Interviewer: The target is a maltose/galactoside acetyltransferase domain-containing protein from Bacteroidales.

Its sequence: MRKIIRGVYLLVYYIVAFNLPSSTIPLVGRIAGKFRTFLCRKLFHSFGDNSSIQKRVYIGSGSNISIGNGSNLGINFRVHNSYLVVGNYVMMGPDILVMGGGHVFSSLDRPICRQGDIGKTNLVISDDVWIGARVTILGKVNTIGKGAIIAAGSVVTKTVPDYAIVGGNPAKIIRFRK

The starting minibinder: MRERIEELAKNPEFREYAERFLKKWDELAAEGGKTDREIVADILNNEDFPDEFQNAVVEALIKS

The two are predicted to dock like this:
Amino acid sequence: MRKIIRGVYLLVYYIVAFNLPSSTIPLVGRIAGKFRTFLCRKLFHSFGDNSSIQKRVYIGSGSNISIGNGSNLGINFRVHNSYLVVGNYVMMGPDILVMGGGHVFSSLDRPICRQGDIGKTNLVISDDVWIGARVTILGKVNTIGKGAIIAAGSVVTKTVPDYAIVGGNPAKIIRFRK
Amino acid sequence: MRERIEELAKNPEFREYAERFLKKWDELAAEGGKTDREIVADILNNEDFPDEFQNAVVEALIKS
């Protein structure tokens, strides 16, 4: 896609589609959701079938995001400074934050703000994951494993194993589904 | 389950991690009162392992 056309889609996304009603509102919400999804299908690196983008999803440029089949990005979802791959049948509550990147802080001789950053990080949210409301996922987390469940309000600080149910701040394995 | 983790130790890439895992396993098993799933959760909560090894442990747990 040409740079200029991509810029137009991105502008329309943030000025118009971003604030349109939630898909949970009958009629108007469905139309709004289809429009957001159409724009994100043009903007994302890849976009599977039957996936949806809710109200106020912050995508940055969108080019670093891939989403599989039957998945949703929830209301107010935000991804910052991370490449993001969302698998198939991922279910998200509202207000989820992926906070990638980070700052160098190893020197005590300079302020942290003068030590630089580590660049974009990478997150894969595998298939059949359920992420509860107000979950924060930190930049050192590379993988949310297949079939994992993340309890609402959790702060995820390390890779979540397949089929784990995790919760808390920092999130800990509560149990395995199997 | 212990036997399945011992099998992972035969892979040179996992040997150090499996040996460390088994040491903690034996400690927690000796305390008693925990299922295999609870022991795995406890170890993975308190130790850092590479993703590939964690996945292998979880696979072994599911098959048991």

Designer: Every structure and binding effect here is a computer prediction, not a measurement.

Interviewer: Binder R37 contacts target K178, L44 contacts target K158 and I173, and E59 has no steady partner. How do R37K, L44Y and E59K affect affinity?

Designer: Predicted affinity increases, making this mutant the incumbent, the design we build on. The pose shifts, and K37 retains its contacts. Y44 adds packing against target K158, T159 and P161, plus a hydrogen bond to the T159 backbone. Its larger, hydroxyl-tipped ring plausibly helps, though the three substitutions aren't separated.

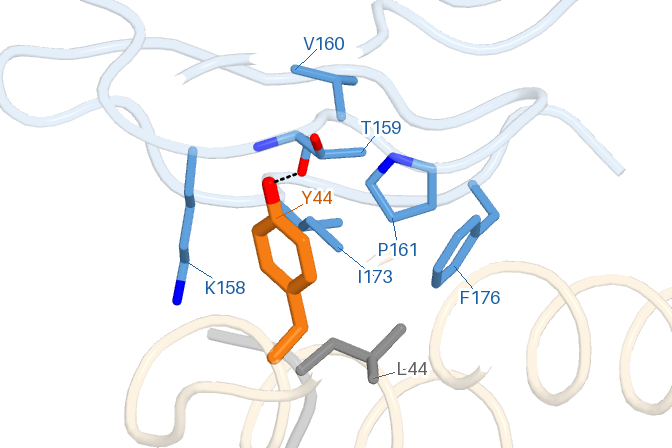
L44Y near target K158, T159, P161 and I173, with the old side chain gray, the new orange and target residues blue. Only one of the repeated predictions is pictured each time, with dashes for its possible hydrogen bonds; the discussion ignores those that don't recur across predictions.

Interviewer: Besides that tyrosine, binder N45 hydrogen-bonds to target K172 and I173, and D51 to target N142 and T159. Is the Y44L, N45I, D51H mutant worse than the incumbent?

Designer: Yes, it's predicted to be far worse, with no reliable placement on the target. Removing the hydrogen-bonding side chains at 44 and 45 may contribute.

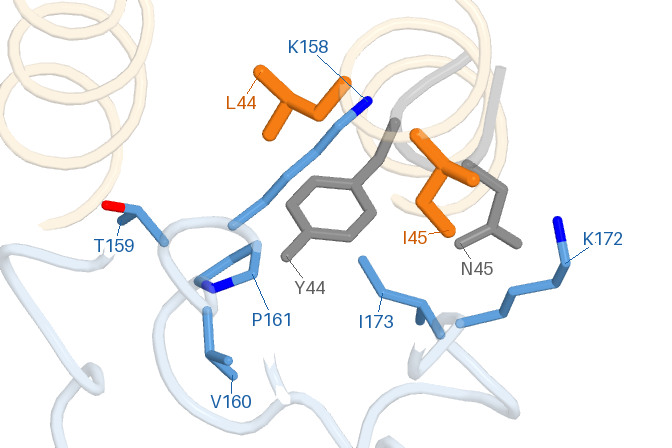
Y44L and N45I near target K158, T159, K172 and I173.

Interviewer: Consider K37F with V40M. Binder K37 bonds to the target's K178 backbone, and V40 rests against target F176. Does the pair raise, lower or preserve binding?

Designer: It lowers predicted binding, and the docking becomes uncertain. Phenylalanine's side chain cannot replace lysine's hydrogen bond, and methionine may fit poorly.

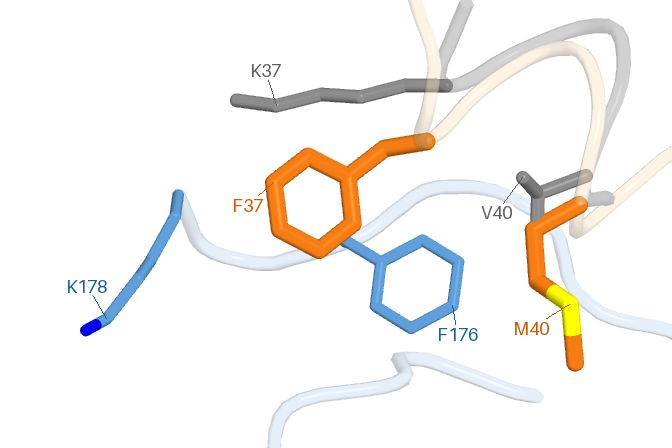
K37F and V40M near target F176 and K178.

Interviewer: Binder D48 forms a salt bridge with target K158, while L61 lies against target F176. Is D48Y with L61Q better, worse or a tie?

Designer: Worse in the prediction, with no dependable arrangement to inspect. The pair removes a charge and makes a hydrophobic contact polar, and either could matter.

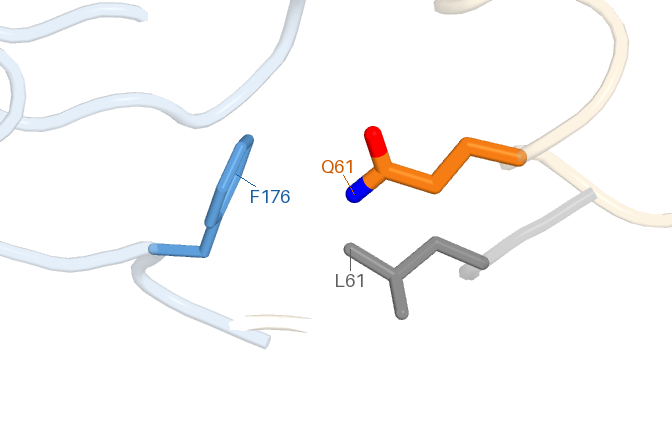
L61Q beside target F176.

Interviewer: What do K37M and D51L do to affinity? They replace the binder's hydrogen-bonding partners for target K178, N142 and T159.

Designer: Predicted affinity falls sharply, and no clear binding mode emerges. Both replacements are nonpolar, so they may leave polar target groups unsatisfied.

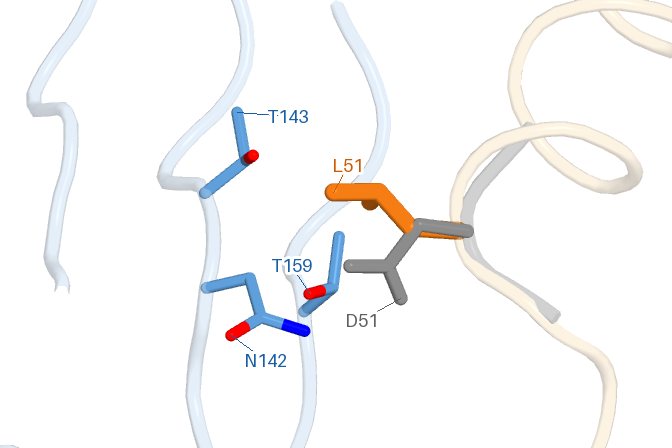
D51L, overlaid on the earlier pose, near target N142, T143 and T159.

Interviewer: Binder Q54 grazes target T159, and I62 sits against target Y163 and K178. Is Q54L with I62N worse than the incumbent?

Designer: No, it's predicted to be better, and both substitutions carry forward. L54 meets target K158, probably along its hydrocarbon stem, while N62 hydrogen-bonds to target D162, a natural partner for an amide. Binder Y44 and D51 gain bonds to the target backbone. Together these apparently outweigh losing the D48 salt bridge and the packing of V40 and L61 against target F176.

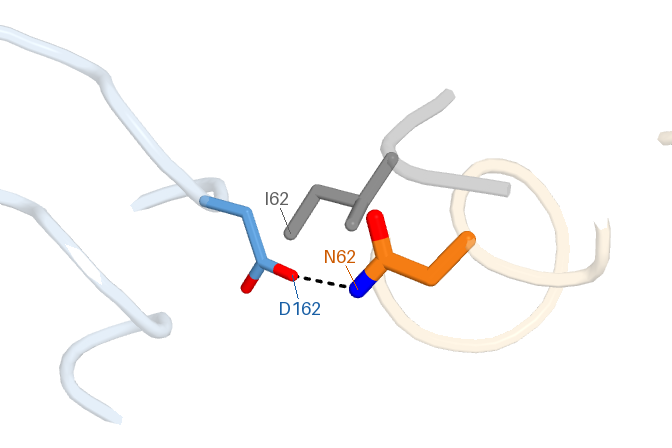
I62N beside target D162, with the old binder overlaid on the new pose.

Interviewer: Binder V40 now only brushes target F176, and A41 nestles against target I173. Do V40I and A41H raise, lower or preserve binding?

Designer: They greatly lower predicted binding, leaving the binder's position unresolved. Both add bulk to helix 3, so crowding is a possible cause.

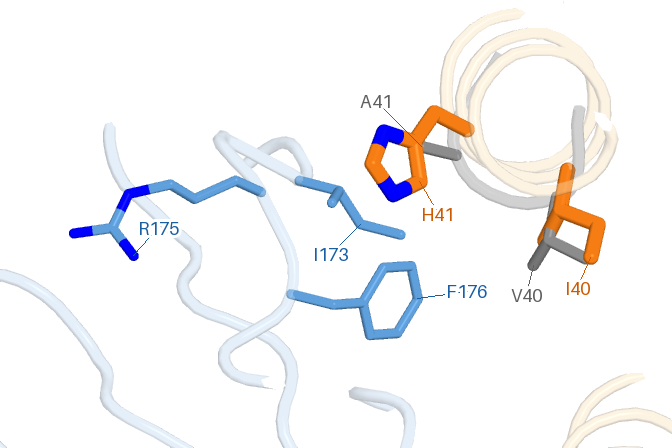
A41H and V40I near target I173, R175 and F176.

Interviewer: Binder K37 touches target F176 and K178, N45 touches target K172 and I173, and D51 bonds to target N142 and T159. How would you tag K37I, N45D and D51E: better, worse or tie?

Designer: Far worse, as computed, with no trustworthy complex. Position 37 loses its charge, 45 loses its amide and 51 grows longer, so I can't single out a cause.

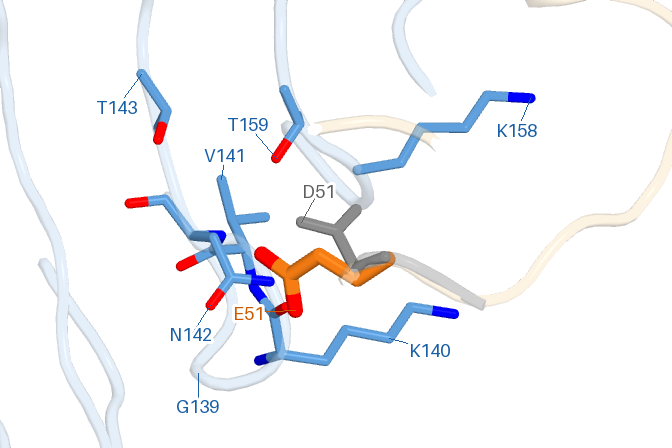
D51E, overlaid on the earlier pose, near target K140, N142, K158 and T159.

Interviewer: Evaluate K37D, A41M and N55S. Binder K37 bonds to target K178, A41 touches target I173, and N55 contacts target N142 and T143.

Designer: Predicted affinity decreases. D37 still touches target F176 but loses K178, M41 stays against target I173, and S55 bonds to target T143 and T159. Aspartate's inability to donate lysine's hydrogen bond may contribute.

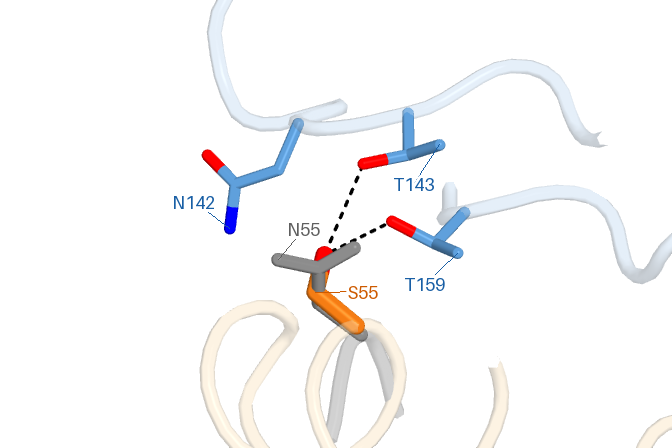
N55S near target N142, T143 and T159.

Interviewer: Binder E47, in a loop, skims target K158, and N62 bonds to target D162. Is E47D with N62D worse than the incumbent?

Designer: No, they're comparable in the prediction, and the incumbent stays. D47 remains marginal, while D62 puts a negative charge beside target D162. That looks unfavorable, so the contacts don't explain the tie.

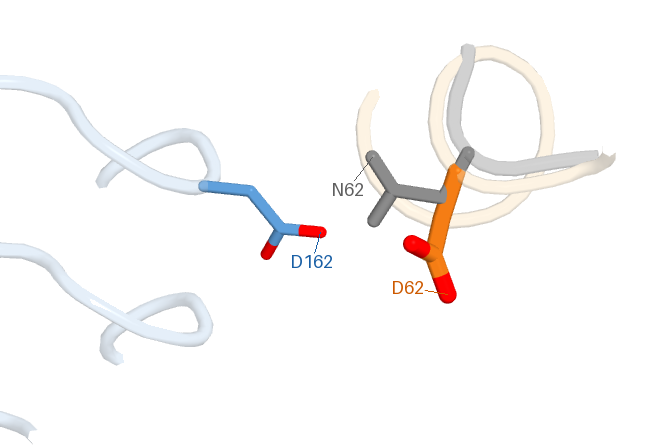
N62D beside target D162.

Interviewer: Consider A41M, Y44K and D51V. Binder A41 touches target I173, Y44 spans target K158, T159, P161 and I173, and D51 bonds to target N142 and T159. Does binding rise, fall or hold?

Designer: Modelled binding falls steeply, without a settled pose. Trading the tyrosine ring for a positive charge near target K158 is one suspect among the three changes.

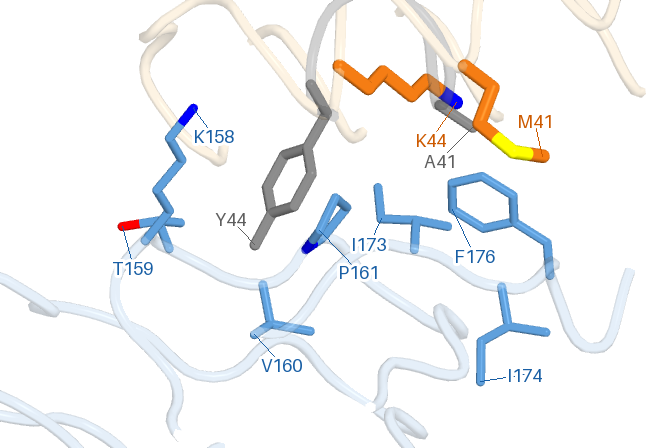
Y44K and A41M near target K158, T159, P161 and I173.

Interviewer: Binder E6 and A60 lack steady target contacts, whereas Y44 bonds to the backbone of target K158 and T159. Is the E6K, Y44L, A60E mutant better, worse or tied?

Designer: Worse, by prediction. L44 keeps its own backbone bond to target K158 and its packing against I173, but loses the tyrosine's other contacts. Binder D51 also loses its bonds to target N142. Since the other substitutions make no steady contact, losing the tyrosine is the likeliest cause.

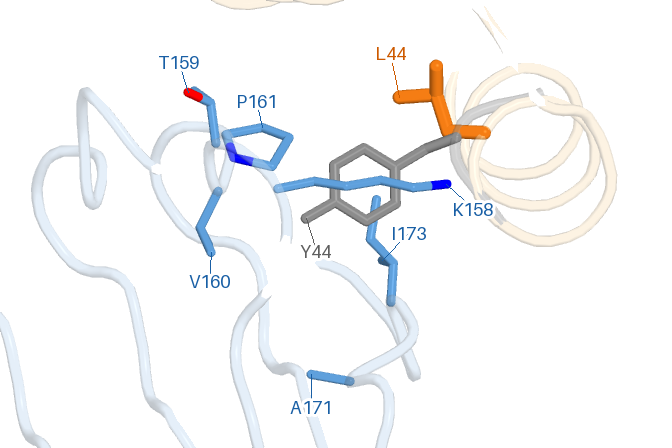
Y44L near target K158, T159, P161 and I173.

Interviewer: Binder N45 packs against and bonds to target K172 and I173, while L54 leans on target K158. What is the effect of N45D with L54I?

Designer: Expected affinity drops substantially. D45 retains a bond to the target's I173 backbone but loses the I173 packing and the K172 bond. I54 makes no steady contact, and binder D51 loses its bonds to target N142. The neutral amide, leucine's shape or both may be important.

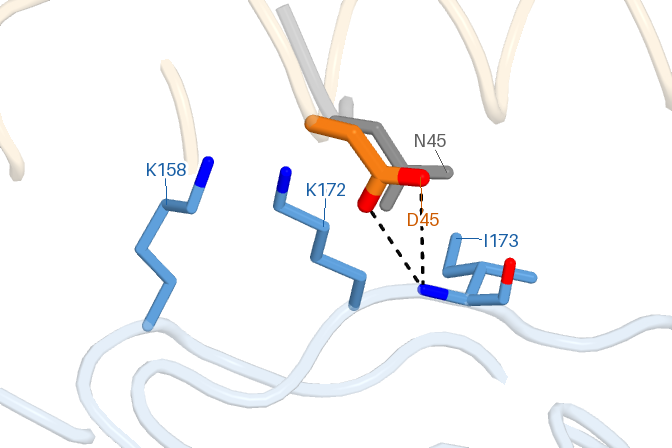
N45D near target K158, K172 and I173.

Interviewer: Binder D51 bonds to target N142 and T159 and touches K140 and K158, while binder A60 has no steady partner. Is D51T with A60L worse than the incumbent?

Designer: No, it's predicted to be far better and becomes the incumbent. T51 only grazes target K140 and N142, and L60 has no steady contact. Binder N55 now bonds to target N142 and T159 instead of T143, and target P161 meets binder L61 instead of Y44. Threonine may avoid the cost of partly burying a charge, or leucine may stabilize helix 4, but the contacts alone don't explain so large a gain.

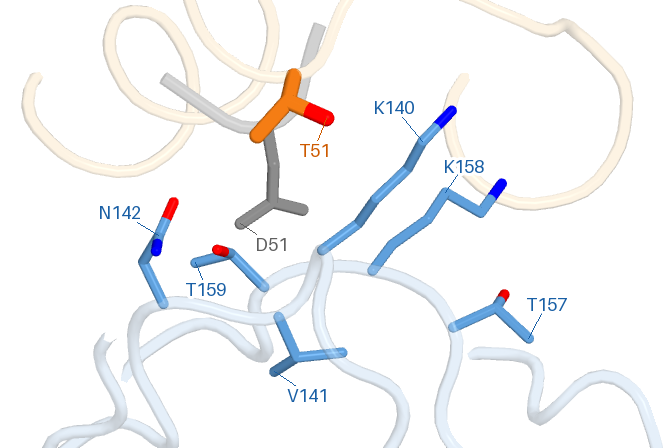
D51T near target K140, N142, K158 and T159.

Interviewer: Binder Y44 still contacts target K158, T159 and I173, and N62 bonds to the side chain and backbone of target D162. Do Y44L and N62S raise, lower or preserve binding?

Designer: They lower predicted binding severely, and no convincing pose remains. Leucine lacks tyrosine's hydroxyl, and serine may be too short to reproduce asparagine's bonds.

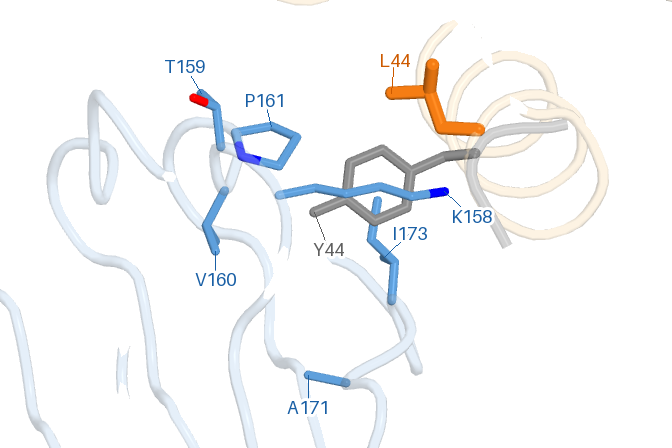
Y44L near target K158, T159, V160 and I173.

Interviewer: Which design comes out best overall?

Designer: The one carrying R37K, L44Y, D51T, Q54L, E59K, A60L and I62N. It is predicted to bind far better than the start, with a confidently modelled interface.

Its sequence: MRERIEELAKNPEFREYAERFLKKWDELAAEGGKTDKEIVADIYNNEDFPTEFLNAVVKLLNKS

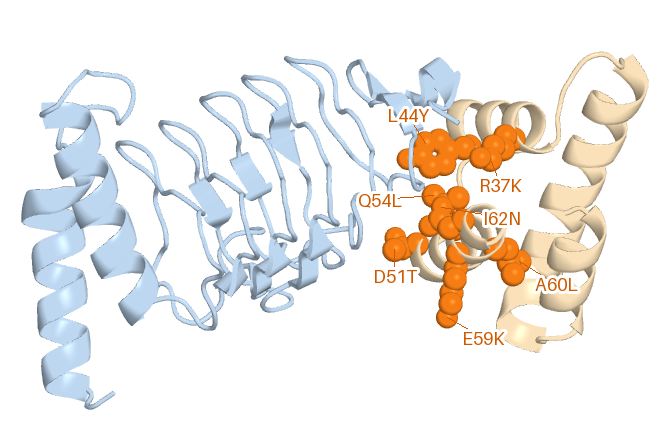
The final complex, with the target pale blue, the binder pale orange and side chains that differ from the start as orange spheres.

Interviewer: What does this target want from a binder?

Designer: The predictions favor two helices that combine hydrophobic packing with hydrogen bonds, often to the target's backbone. On helix 3, the best-supported choice is tyrosine at 44, reaching target K158, T159 and I173. Around it, they favor small alanine at 41 and asparagine at 45 against target I173, and lysine at 37 for target F176 and the K178 backbone.

On helix 4, they favor hydrophobic L54, V58 and L61 across target K158, T159, P161 and F176. Amides flank these, with N55 bonding to target N142 and T159, and N62 to target D162, although a mutant with aspartate at 62 ties. Small, neutral, polar threonine appears preferable at 51, despite making fewer contacts than aspartate.

The predictions discourage removing the tyrosine, enlarging 40 or 41, replacing N45, or making 37 acidic or hydrophobic. Mutants with histidine, leucine, glutamate or valine at 51 also fare poorly. Because every mutant combines substitutions, each preference at a single position remains an inference.